# Shaping a minibinder against an ASCH domain-containing protein

The surface this binder covers takes in the target's N-terminus, several loops, and parts of neighbouring helices and strands. The target is a bacterial ASCH domain-containing protein, possibly a single domain of it, and the binder is a helical minibinder of 82 residues.

Target sequence: MMFARQLRARVRSGEITSSIRIWRSPRVRVGGRYPLLDGCIEVTRLEEIDLSDVTEAIAREGGFETLDALMETARHGRGERVFRVDFVFAPAAPDDAISDSDG

Starting binder: SYEELAAELLSLFANGKENAVEDIFFDYAEEKKSRELFRVLRQFERAIFRAYRAGASEAEVYNLAREYIDRFIYYLYLVESQ

Predicted structure:
């Protein structure tokens, strides 16, 4: 689970703890760990929501100044389902962070 | 065309939209049900962060991303040619 480059440091610091994703199906799991910089993020919640639930305030929580900025980044795939992903940064050994990938 | 897709992915990466590159890779890998495409996707993610951890410059990371984008497109071509 990668982030827009501008957000990366703020995810690492713990300032950003949620992201809105538009996917065809879930691509992360609760308890999943995904590489970020010198550690990983660990997913704490995965919730499917309505697009109408995505507000300007939620966009700012995810590190975007506006809802339009979030949507411009989130709408690059073919997915139509909207997910809220909550997470924390964990300083983990790189190999431990990567080992949670499926096949 | 594959050339246009590669240029789009590289442009997204250059503009810091690494999540968008991952999403497009994931969409193709899911659509084609290809283990090879998923493997390239995972290799891409791991390689990018290993390079950053090792202190690679932005130019070095960009060239690495180009290599993985080209690799992904090559495997996509192979899968679609079956």
């Amino acid at each position: 689970m990668m982030f827009a480059r501008q957000l990366r440091a703020r995810v690492r610091s713990g300032e950003i703890t949620s992201s809105i994703r538009i996917w065809r199906s879930p691509r992360v799991r609760v308890g999943g760990r995904y590489p970020l910089l010198d550690g990983c993020i660990e997913v704490t919640r995965l919730e499917e929501i309505d697009l109408s639930d995505v507000t300007e305030a939620i966009a700012r929580e995810g590190g975007f100044e506006t809802l339009d900025a979030l949507m411009e980044t989130a709408r690059h795939g073919r997915g139509e389902r909207v997910f809220r992903v909550d997470f924390v940064f964990a300083p983990a050994a790189p190999d431990d962070a990567i080992s949670d990938s499926d096949g | 065309s594959y050339e246009e897709l590669a240029a789009e992915l590289l442009s997204l990466f250059a503009n810091g939209k690494e999540n968008a590159v991952e999403d497009i890779f994931f969409d193709y890998a899911e659509e084609k049900k290809s283990r090879e495409l998923f493997r390239v996707l995972r290799q891409f993610e791991r390689a990018i962060f290993r390079a950053y951890r090792a202190g690679a410059s932005e130019a070095e990371v960009y060239n690495l991303a180009r290599e993985y984008i080209d690799r992904f497109i090559y495997y996509l071509y192979l899968v679609e040619s079956q």

Every structure here is a computer prediction, and every outcome is calculated from its interface rather than measured. Each mutant is made from the template, the best design so far, and compared with it. Mutations are always in the binder.

## The N-terminus and its surroundings

Q: What does E22R+R46E do? Binder E22 lies against target M1 and M2 and hydrogen-bonds to their backbone, while binder R46 grazes target S101.

A: The mutant ranks about the same, so the template stays. R22 loses the hydrogen bonds but still meets target M2, and E46 has no steady partner. Those bonds appear dispensable.

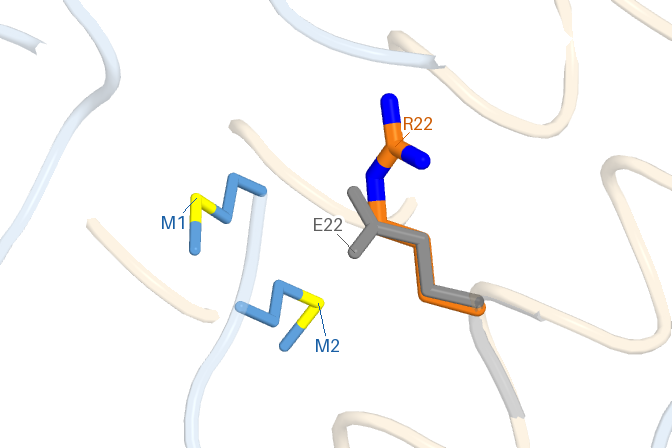
E22R beside target M1 and M2, with the old side chain gray, the new one orange and target residues blue. Only one of the repeated predictions is pictured each time, with dashes for its possible hydrogen bonds; the discussion ignores those that don't recur across predictions.

Q: And E22P+E31Q? The first mutation replaces the same glutamate, and the second replaces one that forms a salt bridge with target R78.

A: It ranks far lower, and the prediction cannot place the binder reliably. Proline may distort binder helix 2, or the salt bridge may matter; this pair cannot separate the two.

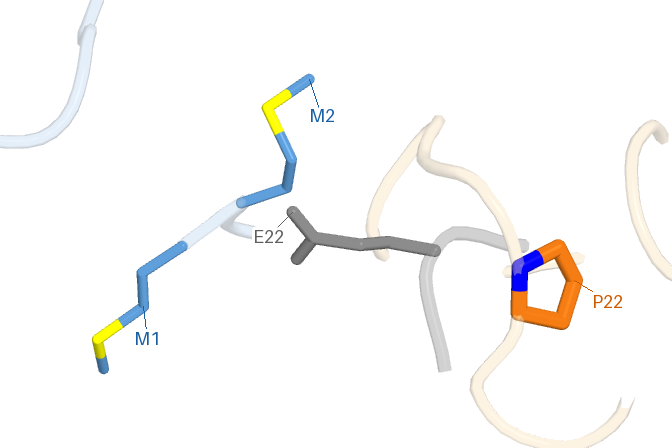
E22P with target M1 and M2.

Q: How does L12A+R42K+R46Q+R53E fare? Binder L12 and R46 brush target H76 and S101 respectively, and binder R42 has no steady contact. Binder R53 rests on target D38 and hydrogen-bonds to the backbone of target L37 and G39.

A: The ranking hardly moves. E53 only skims target L37 and D38, and the other new residues make no lasting contact. A new hydrogen bond from binder N19 to the target T73 backbone may offset the losses.

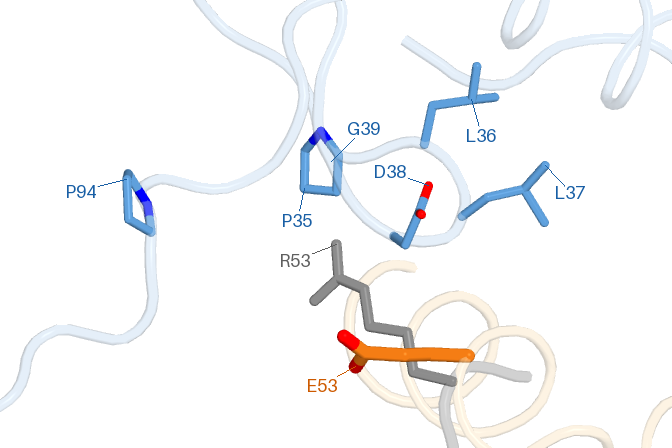
R53E with target L37, D38, G39 and their neighbours.

Q: What follows from R46F alone, given that arginine's faint contact with target S101?

A: It comes out about level. F46 lies against target I98 and D100, so added contact with this C-terminal stretch seems to be worth little.

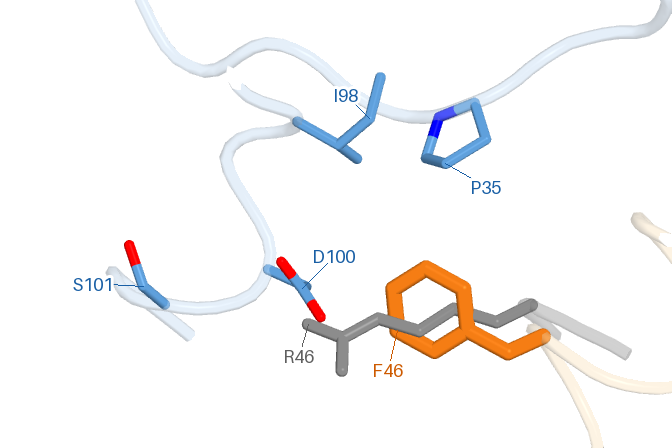
R46F with target P35, I98, D100 and S101.

## Around target F3, R5 and R8

Q: Binder N19 sits against target F3. What does N19H change?

A: In rank, very little. H19 keeps that contact, reaches target A4 and T73, and hydrogen-bonds to the T73 backbone. The contacts do not explain why this brings no gain.

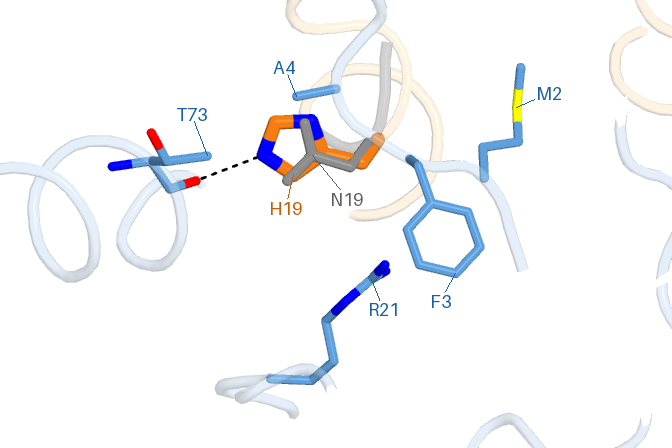
N19H with target residues including F3, A4 and T73.

Q: Binder G16, in a loop, shares a backbone-to-backbone hydrogen bond with target R5. What about G16D?

A: It roughly ties with the template, still the starting design. D16 forms a salt bridge with target R5, bonds to the backbone of R5 and Q6, and touches A4. Elsewhere, contacts with target M2, F3 and R27 are lost, so gains and losses may cancel.

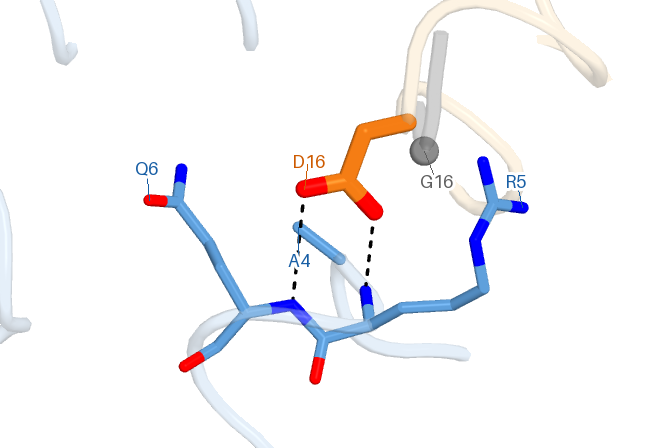
G16D with target A4, R5 and Q6.

Q: Binder E18 touches target M2 and forms salt bridges with target R5 and R8. Where does E18A land?

A: It comes out far ahead in the prediction and becomes the template. A18 still touches target M2, and binder A14 gains a backbone hydrogen bond to target R5. The salt bridges vanish, as does the contact of binder Y52 with target R8. A small, helix-favoring side chain probably lets this region settle more comfortably. Salt bridges need not be assets, since charged groups must shed water to form them.

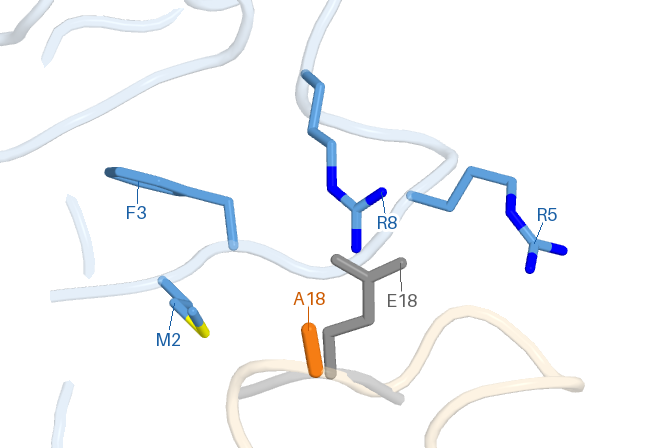
E18A with target M2, F3, R5 and R8.

## The target's L37 loop and R27

Q: What comes of K17L+F26Q+F49N+Y52Q? Binder K17 grazes target E72 and H76, and binder F26 meets target R27, S101 and D102. On binder helix 3, F49 covers target P35, G39 and I98, while Y52 leans on target L37.

A: This mutant ranks higher, and all four mutations join the template. L17 rests on target T73, and Q26 stays against target R27. N49 touches target P35 and L36 and hydrogen-bonds to the L37 backbone, while Q52 bonds to target R8. Amides may suit these partly polar surroundings, but no single mutation can take the credit.

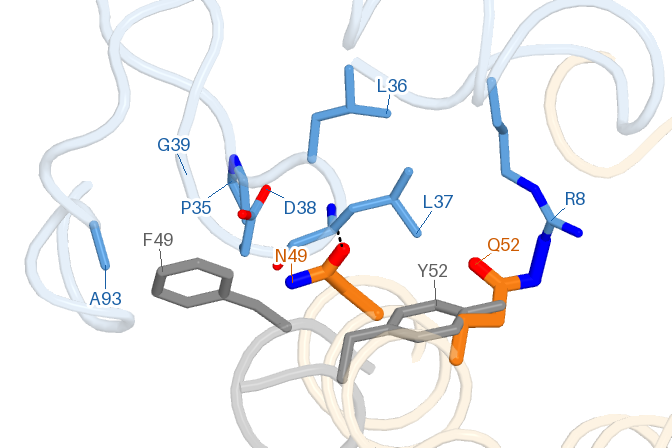
F49N+Y52Q with target residues including R8, P35, L36 and L37.

Q: Binder R42 has no steady partner in this template, and binder R53 lies along target L37 and D38. How does R42F+R53Y compare?

A: It underperforms in silico. Y53 touches the same target residues, and F42 finds no lasting contact. The contacts offer no clear cause, though losing positive charge near target D38 might contribute.

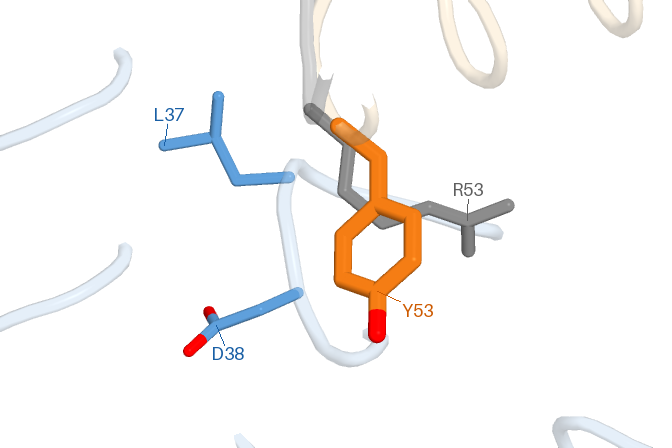
R53Y with target L37 and D38.

Q: What about Q26Y+N49F? Binder Q26 touches target R27, and binder N49 meets target P35, L36 and the L37 backbone.

A: The two designs rank about equally, and the template is kept. Y26 still meets target R27, while F49 gives up the hydrogen bond and lies against target P35, L36 and P94. Rings are evidently tolerated here, which cautions against crediting the earlier gain to these two amides.

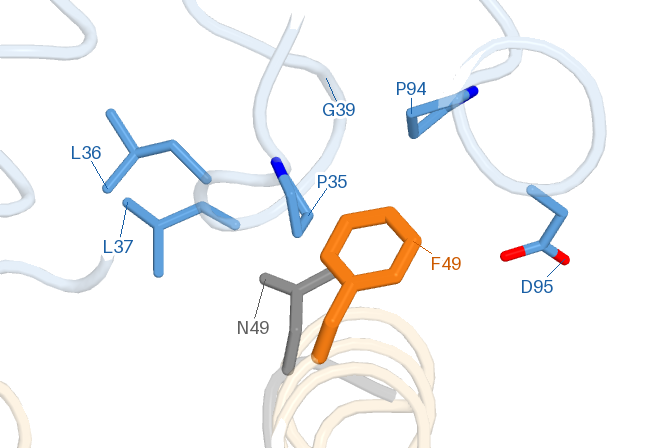
N49F with target residues including P35, L36, L37 and P94.

## The binder's helices against target M2 and R78

Q: What happens with L12Y+E30K+E31K+E45T? Binder L12 skims target H76, and binder E30 and E31 form salt bridges with target R27 and R78 respectively. Binder E45 touches target M2 and hydrogen-bonds to the M1 backbone.

A: The mutant falls far behind in the prediction, with no dependable arrangement of the complex. Lysines facing the target's arginines plausibly cause repulsion, although the other two mutations may share the blame.

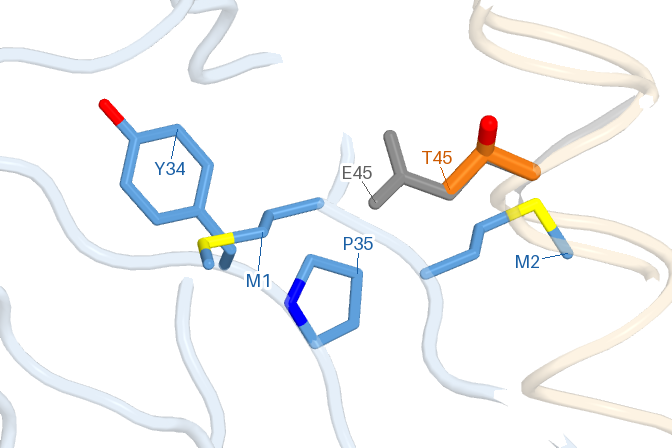
E45T, overlaid on the template's pose, with target M1, M2, Y34 and P35.

Q: And E45K+R53A? Binder E45 has those contacts with target M1 and M2, while binder R53 rests on target L37 and D38.

A: It outperforms the template in silico and replaces it. K45 keeps target M2 without the hydrogen bond, and A53 keeps only target L37. Nonpolar contact, from lysine's carbon chain and alanine's methyl group, may suffice here, but the contacts do not reveal which mutation helps.

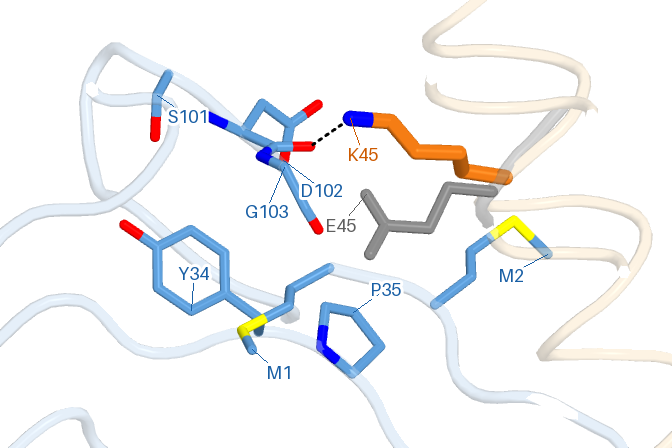
E45K with target residues including M1, M2 and D102.

Q: Where does L12H+A18I+Q26E+E31Y rank? Binder L12 brushes target H76, while binder A18 and Q26 touch target M2 and R27 respectively. Binder E31 pairs with target R78.

A: It ranks far worse. Yet H12 hydrogen-bonds to target H76, I18 reaches target M2 and R5, and E26 forms a salt bridge with target R27. Y31 loses the bridge to target R78 and merely grazes R24. That loss and the added bulk at binder position 18 are plausible causes, though neither is isolated.

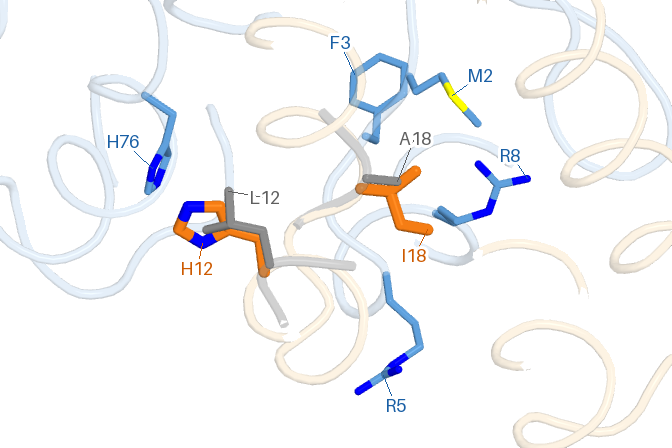
A18I+L12H with target M2, F3, R5, R8 and H76.

Q: What does E31D+E58D do, with binder E31 bridging to target R78 and binder E58 only just reaching target R5?

A: The rank is essentially unchanged, and the template stays. D31 forms salt bridges with target R24 and R78, and D58 has no steady contact. A shorter acid seems to serve equally well at position 31.

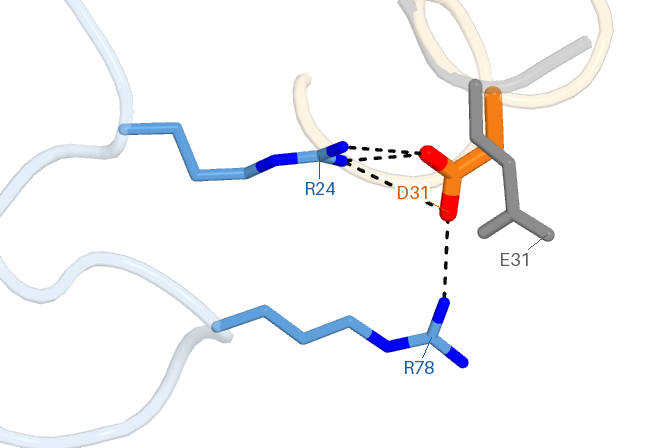
E31D with target R24 and R78.

Q: How about E31D+E36P, which changes that same partner of target R78 along with a binder helix 3 residue lacking steady target contact?

A: This too comes out about even and is not carried forward. D31 again pairs with target R24 and R78, and P36 stays off the target. Proline may be tolerated here because it lies near the start of its helix, outside the interface.

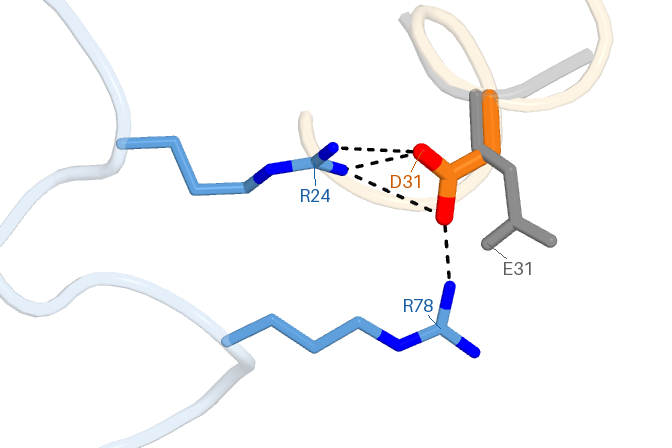
E31D, from E31D+E36P, with target R24 and R78.

Q: Binder A18 touches target M2, and binder A53 touches target L37. What does A18K+A53V bring?

A: It ranks lower. Both contacts persist, but K18 puts a positive charge near target R8, and binder N49 and Q52 lose their packing against target P35 and R8. Repulsion or crowding at position 18 is a likely reason, though valine may contribute.

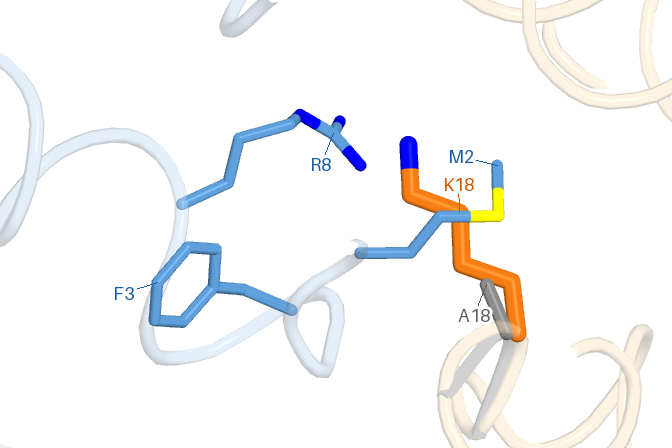
A18K with target M2, F3 and R8.

## The whole interface

The best design overall carries K17L+E18A+F26Q+E45K+F49N+Y52Q+R53A. It ranks far higher than the start, and its interface is predicted with confidence.

Final binder: SYEELAAELLSLFANGLANAVEDIFQDYAEEKKSRELFRVLRQFKRAINRAQAAGASEAEVYNLAREYIDRFIYYLYLVESQ

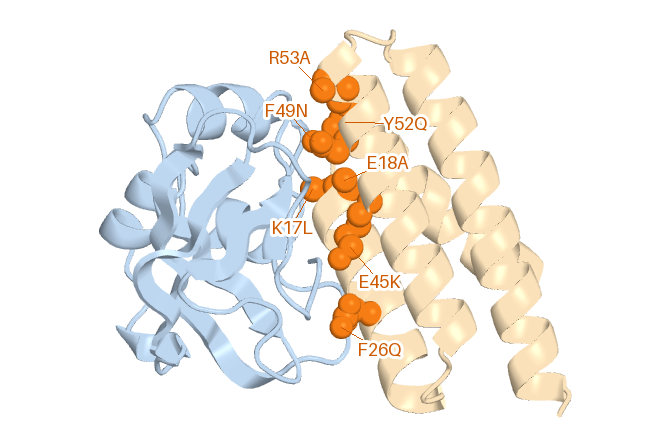
The final complex, with the target pale blue, the binder pale orange and side chains that differ from the start as orange spheres.

What, then, does this target want? The predictions most clearly favor a small, uncharged side chain at binder position 18, beside target M2, R5 and R8. Binder E22, F44, K45 and I48 also surround target M2, while the backbone of binder A14 and G16 holds target R5.

Along binder helix 2, the predictions favor keeping acids at positions 27, 30 and 31, facing target R27 and R78. Either glutamate or aspartate serves at 31, and every mutant lacking an acid there ranks far lower, though always with other mutations present. Near the target's L37 loop, binder position 49 accepts an amide or a ring, and alanine at 53 is favored in combination with K45.

The predictions argue against charge or bulk at position 18, lysines facing the target's arginines, and proline within helix 2. They also favor judging the interface as a whole, since extra contacts often bring no rise in rank.